Side-chain recognition in a minibinder against a Paenibacillus protein

The target was a bacterial transcriptional activator domain-containing protein from Paenibacillus.

Target sequence: MFRRDYLLRMVEEMTEMIGKVFELKQKKMHIDALWELDEWLKRQFRLNSQLLNSLPVEDIIDLFRLGDGVEVDKVQQVARIMEEEGRVYMDQGLTDQALVRWMKALHLYLYSLLHGANREILSASERVAALQEEIKGYELSEKTERLMALYHEKAGRYDEAENSWYRLSRQDQYAQEAAEFYKRLLLHEDAQLEQGGLPRTEVEEGLRELQGR

Starting binder sequence: QHELFRFFADFNDDFSRRDLYVQYLRNIAENGDDDDPDRDEARALRLGARLGFSPDEARELIREFR

All structures and effects on binding reported here were computed, and none was measured in an experiment.

1. The mutations Q1F/F5Y/L47M brought a large predicted loss relative to the starting design. Binder Q1 and F5 had made no steady contact, whereas binder L47, in helix 3, had rested against target L51, L55 and L63. The variant could not be placed with confidence. Disturbance of that hydrophobic patch was a plausible cause, but this trial could not separate the three mutations.

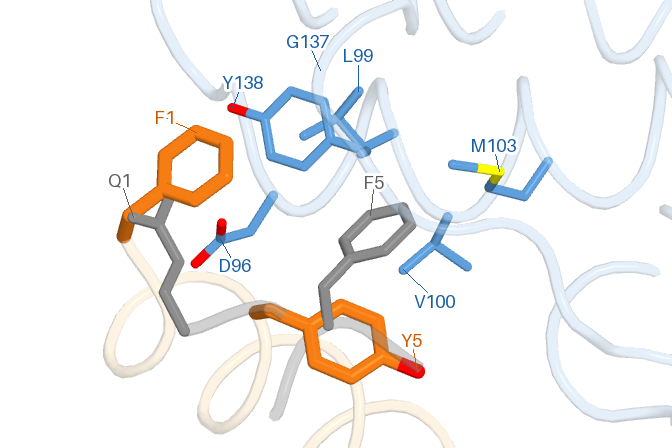
Binder mutations Q1F and F5Y are shown near target L99, V100, M103 and Y138, with the variant laid onto the earlier pose, old side chains in gray, new ones in orange and target residues in blue. Only one of the repeated predictions is pictured each time, with dashes for its possible hydrogen bonds; the text goes by what most predictions agree on, which may be fewer bonds.

2. With Y24V/R43M/R50K, the modelled interface improved. In binder helix 2, Y24 had packed against target L47 and L51, while the smaller valine only grazed target R46, N48 and L51. In helix 3, binder R43 had hydrogen-bonded to the backbone of target F45 and touched target L63, but lay near the like charge of target R46. Methionine removed that charge and packed against target L47 and L63. Binder K50 preserved the arginine's salt bridges to target D59 and D62.

The pose shifted, bringing binder I28 against target R46, while binder R46 lost its salt bridge to target D62 and binder L47 left target L55. Relief of repulsion may have helped, although no mutation could be credited alone. All three were carried forward in what became the current lead.

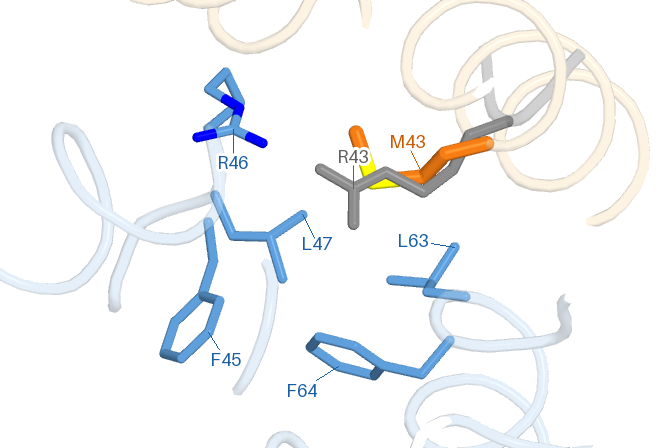
Binder mutation R43M is shown with target F45, R46, L47, L63 and F64.

3. Predicted binding was weaker after I28T. Both isoleucine and threonine at this helix 2 position lay against target R46, though the pose moved. The smaller, more polar threonine perhaps covered the arginine's aliphatic stem less well, but the contacts alone did not explain the difference. The current lead kept I28.

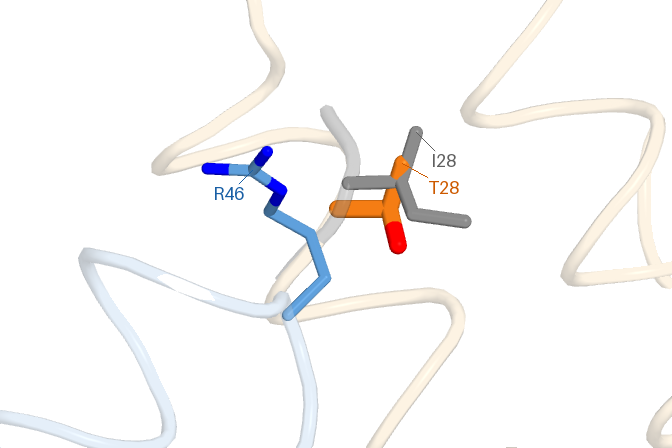
Binder mutation I28T is shown beside target R46.

4. The mutation L47A ranked far lower than the current lead. The binder's leucine had reached both L51 and L63 of the target, whereas alanine scarcely met L63. The binder shifted and formed contacts elsewhere, including a backbone hydrogen bond between its N31 and target R46. These apparently could not compensate for an underfilled hydrophobic patch.

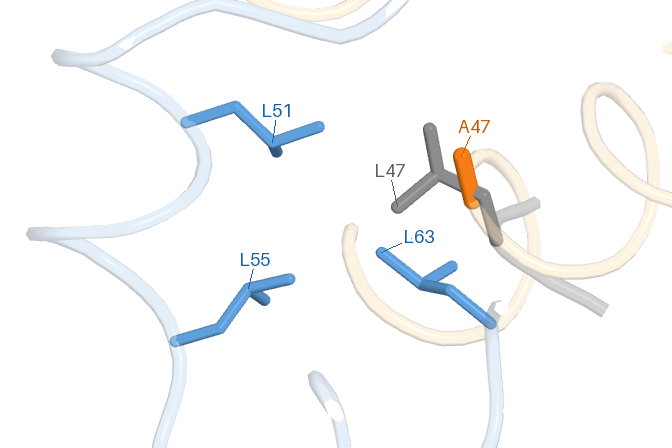
Binder mutation L47A is shown with target L51, L55 and L63.

5. For H2E/R46L/L51S, the predicted effect was strongly negative. Binder H2 and L51 had lacked steady partners, but binder R46 had hydrogen-bonded from helix 3 to the backbone of target D62, L63 and R65. No reliable pose emerged for the variant. A leucine side chain cannot donate hydrogen bonds, which made the loss of arginine a likely contributor, though it was not tested alone.

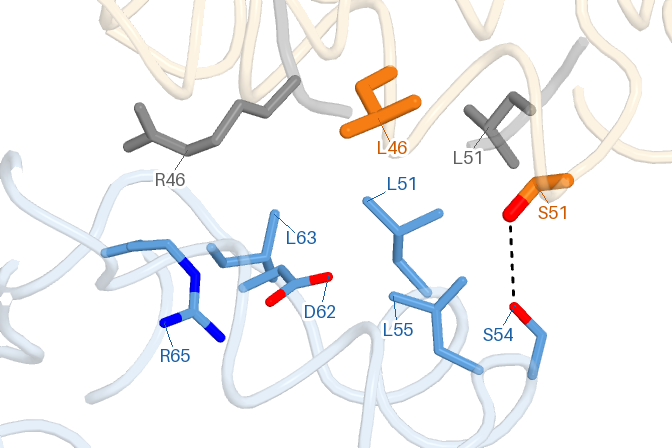
Binder mutations R46L and L51S are shown with target L51, S54, L55, D62, L63 and R65.

6. N31Y produced a predicted gain. The asparagine, in binder helix 2, had touched target R43 and R46. Tyrosine packed against target K42 and R43, and its backbone hydrogen-bonded to target R46. The pose adjusted so that binder M43 also met target R46. An aromatic ring offers a broad surface to the long stems of lysine and arginine, which probably suited this basic stretch. The variant became the current lead, adding Y31 to the three mutations of trial 2.

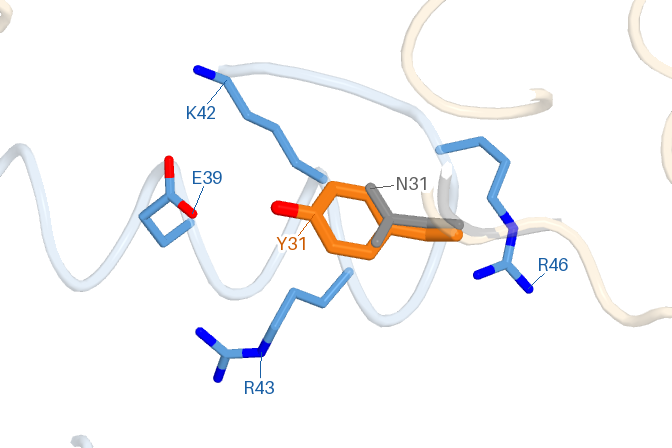
Binder mutation N31Y is shown with target E39, K42, R43 and R46.

7. The modelled interface deteriorated sharply with F7Q/G32L/L51R. Binder F7 had had no steady partner, while binder G32 and L51 had only brushed target R46 and L55, respectively. The variant's placement was too uncertain to define new contacts, and the old ones offered little explanation. Replacing a loop glycine or two hydrophobic helix residues might have unsettled the binder's own fold.

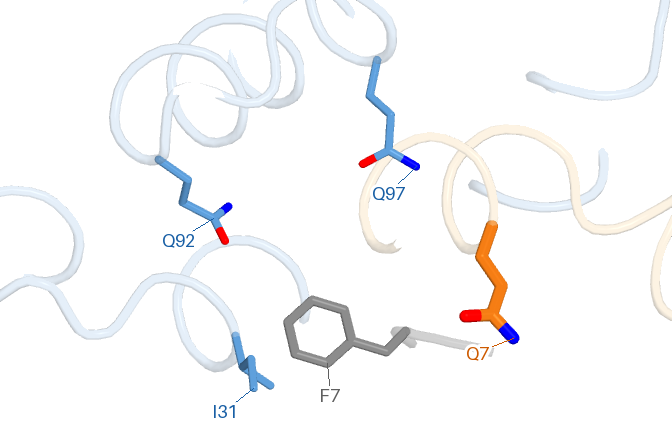
Binder mutation F7Q is shown near target I31, Q92 and Q97, with the variant laid onto the earlier pose.

8. The charge reversal R39E made predicted binding much weaker. In binder helix 3, R39 had formed a salt bridge with target E71 while lying near the positive target K74. Glutamate exchanged these relationships, pairing with K74 and facing the like charge of E71. Binder Y31 also gained a hydrogen bond to the target's E39. The exchange looked even, so the contacts did not account for the size of the loss. The longer arginine may simply have been better placed to pair with E71.

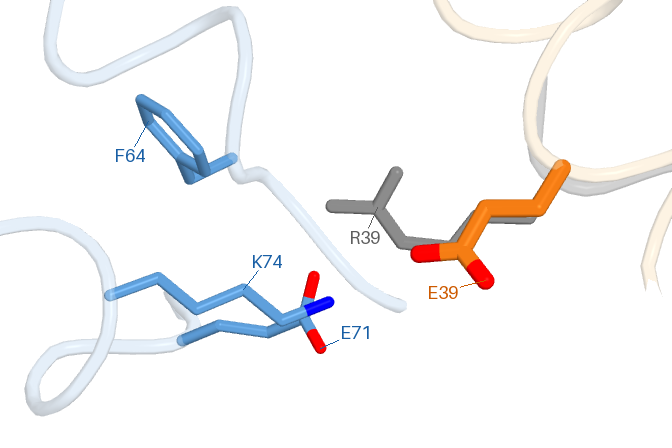
Binder mutation R39E is shown with target F64, E71 and K74.

9. A large predicted loss followed R6F/F7K/N27T. Positions 6 and 7, in binder helix 1, made no steady contact before or after. Binder N27, in helix 2, had packed against target K42 and R46 and hydrogen-bonded to the backbone of target R46 and L47. The variant adopted a different pose, with its T27 against target V11 and bonded to the backbone of target L122. Losing the asparagine amide may have released the original site, although the helix 1 mutations could also have been responsible.

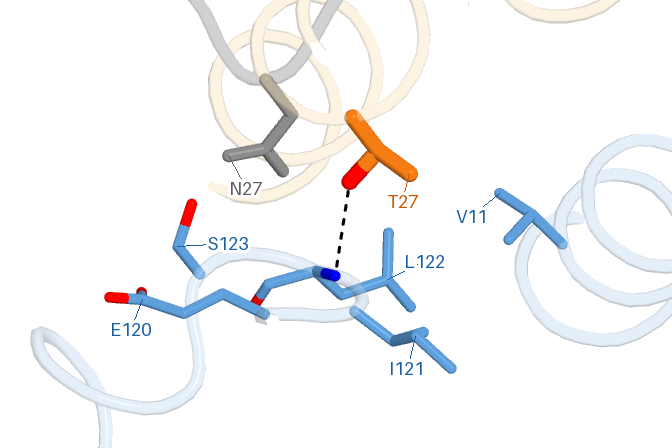
Binder mutation N27T is shown with target V11, E120, I121, L122 and S123, with the old binder laid onto the new pose.

10. Introduced alone, L47M ranked far lower than the current lead. The binder's leucine had packed against target L51 and L63, and with methionine the complex had no dependable model. Since both the small alanine and the flexible, unbranched methionine fared poorly, the patch seemed to need leucine's shape as well as its hydrophobicity. This mutation might therefore have sufficed to cause the loss in trial 1.

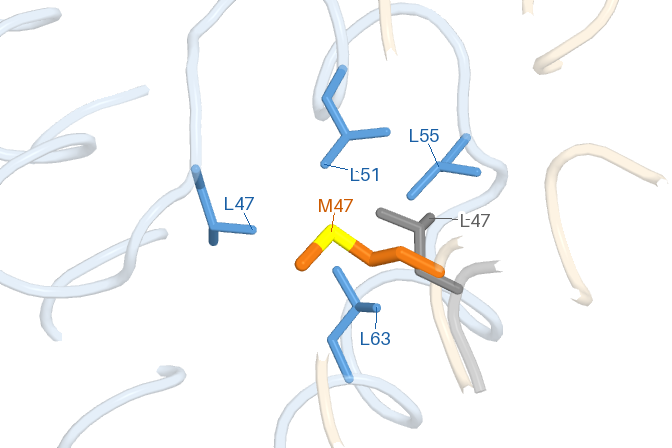
Binder mutation L47M is shown with target L47, L51, L55 and L63.

11. D14A/Q23S/S54T left predicted binding essentially unchanged. Binder loop positions 14 and 54 had no steady partners in either form. In helix 2, binder Q23 had hydrogen-bonded to target N48 and Q50, and the shorter serine retained only the bond to N48. The current lead was kept.

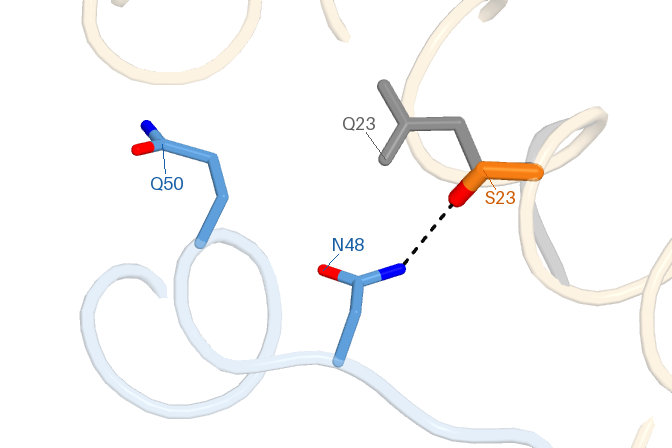
Binder mutation Q23S is shown with target N48 and Q50.

12. The predicted effect of L51Y was negative. At this helix 3 position, the binder's leucine had lightly touched target L55, while tyrosine packed against the target's L51. The pose moved, adding packing of binder R39 against target E71 and of binder D40 against target R46. However, binder Q23 lost its bond to target Q50, and binder M43 parted from target R46. The bulky ring seemed to win its contact at the expense of the wider fit.

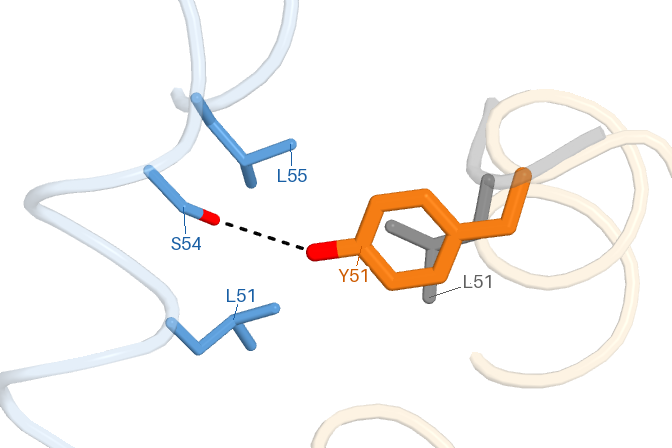
Binder mutation L51Y is shown with target L51, S54 and L55.

13. With R39D/M43Y/L47V, all in binder helix 3, the modelled interface deteriorated greatly. Aspartate lost the salt bridge to target E71 and found no steady partner. Tyrosine kept methionine's packing against target L47 and L63 and bonded to the backbone of target F45, but no longer lay against target R46. Valine reached target L63 but not target L51.

In the shifted pose, binder Y31 bonded to target E39 and binder L51 met target L51. Meanwhile, binder D40 lost its salt bridge to target R46, and binder R46 its bond to the backbone of target D62. The outcome agreed with the earlier losses at binder positions 39 and 47, and left the effect of Y43 itself unresolved.

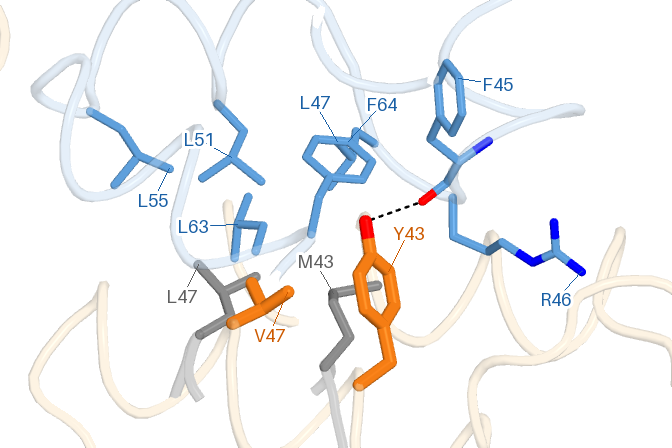
Binder mutations M43Y and L47V are shown with target F45, R46, L47, L51, L55, L63 and F64.

14. D36E ranked about level with the current lead. Neither acid at this binder loop position made a steady contact with the target. Although the pose shifted, the extra methylene appeared to matter little, and the mutation was not retained.

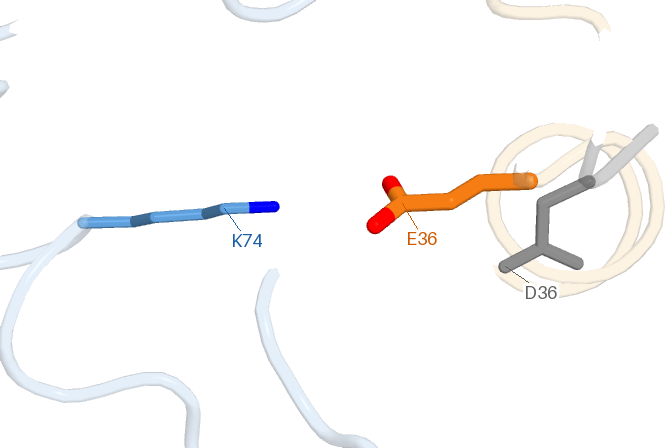
Binder mutation D36E is shown near target K74.

15. On its own, Q23S had a roughly neutral predicted effect. As in trial 11, the binder's serine kept the hydrogen bond to target N48 and gave up the one to target Q50, here with a shift in pose. That second bond thus seemed dispensable, and its loss alone was unlikely to explain trial 12. The current lead retained glutamine.

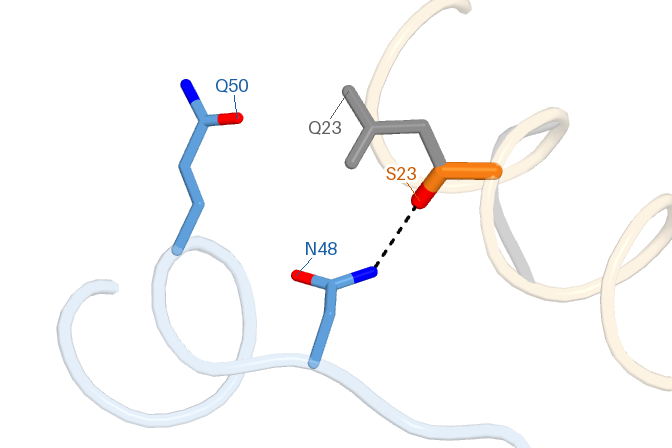
Binder mutation Q23S is shown beside target N48 and Q50.

16. Predicted binding stayed much the same with F5D. The pose shifted, but neither phenylalanine nor aspartate at this position in binder helix 1 engaged the target steadily. That probably explained why so drastic a chemical change was tolerated. It was not carried forward.

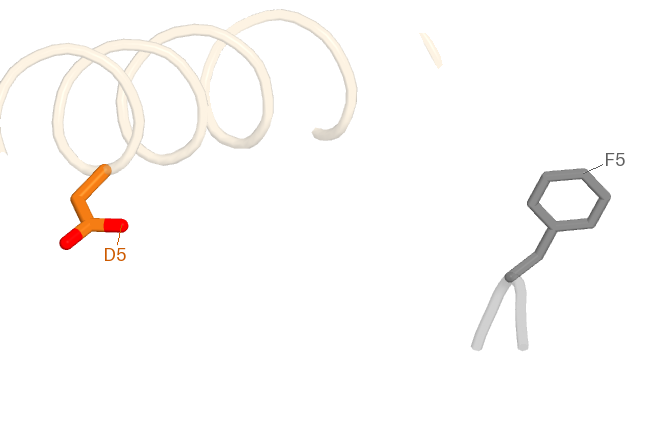
Binder mutation F5D is shown with the old binder laid onto the new pose and no target residue close enough to be drawn.

The best design overall was that of trial 6, carrying Y24V/N31Y/R43M/R50K. It ranked far higher than the starting design, and its interface was predicted with confidence.

Final binder sequence: QHELFRFFADFNDDFSRRDLYVQVLRNIAEYGDDDDPDRDEAMALRLGAKLGFSPDEARELIREFR

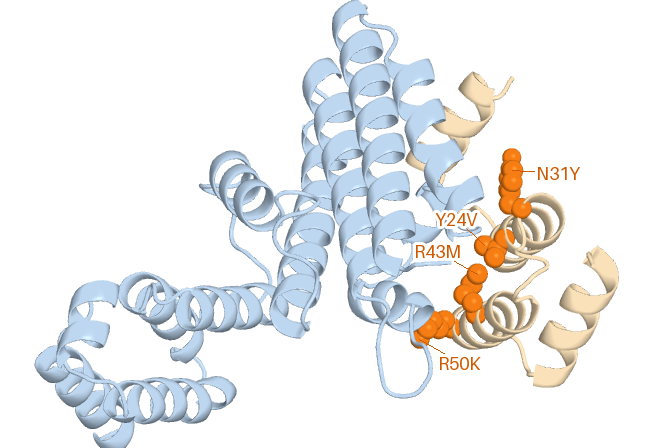
The whole final complex is shown with the target in pale blue, the binder in pale orange and the side chains that differ from the start as orange spheres.

The predictions favored a binder that met this target with helices 2 and 3. Single mutations gave the clearest evidence, supporting leucine at binder position 47 against target L51 and L63, arginine at 39 opposite target E71, isoleucine at 28 against target R46, and tyrosine at 31 along target K42 and R43.

Other preferences rested on combined mutations or on contacts alone. The best model had valine at binder position 24, methionine at 43 beside target R46, L47 and L63, and a positive side chain at 50 for target D59 and D62. Binder N27 and R46 supplied hydrogen bonds to the target's backbone, binder D40 paired with target R46, and binder L20 packed against target Q50 and L51.

The predictions argued against shrinking or reshaping binder L47, placing an acid at 39, substituting threonine at 28 or enlarging 51 to tyrosine. The substitutions tried singly at binder positions 5, 23 and 36 were tolerated but brought no predicted gain.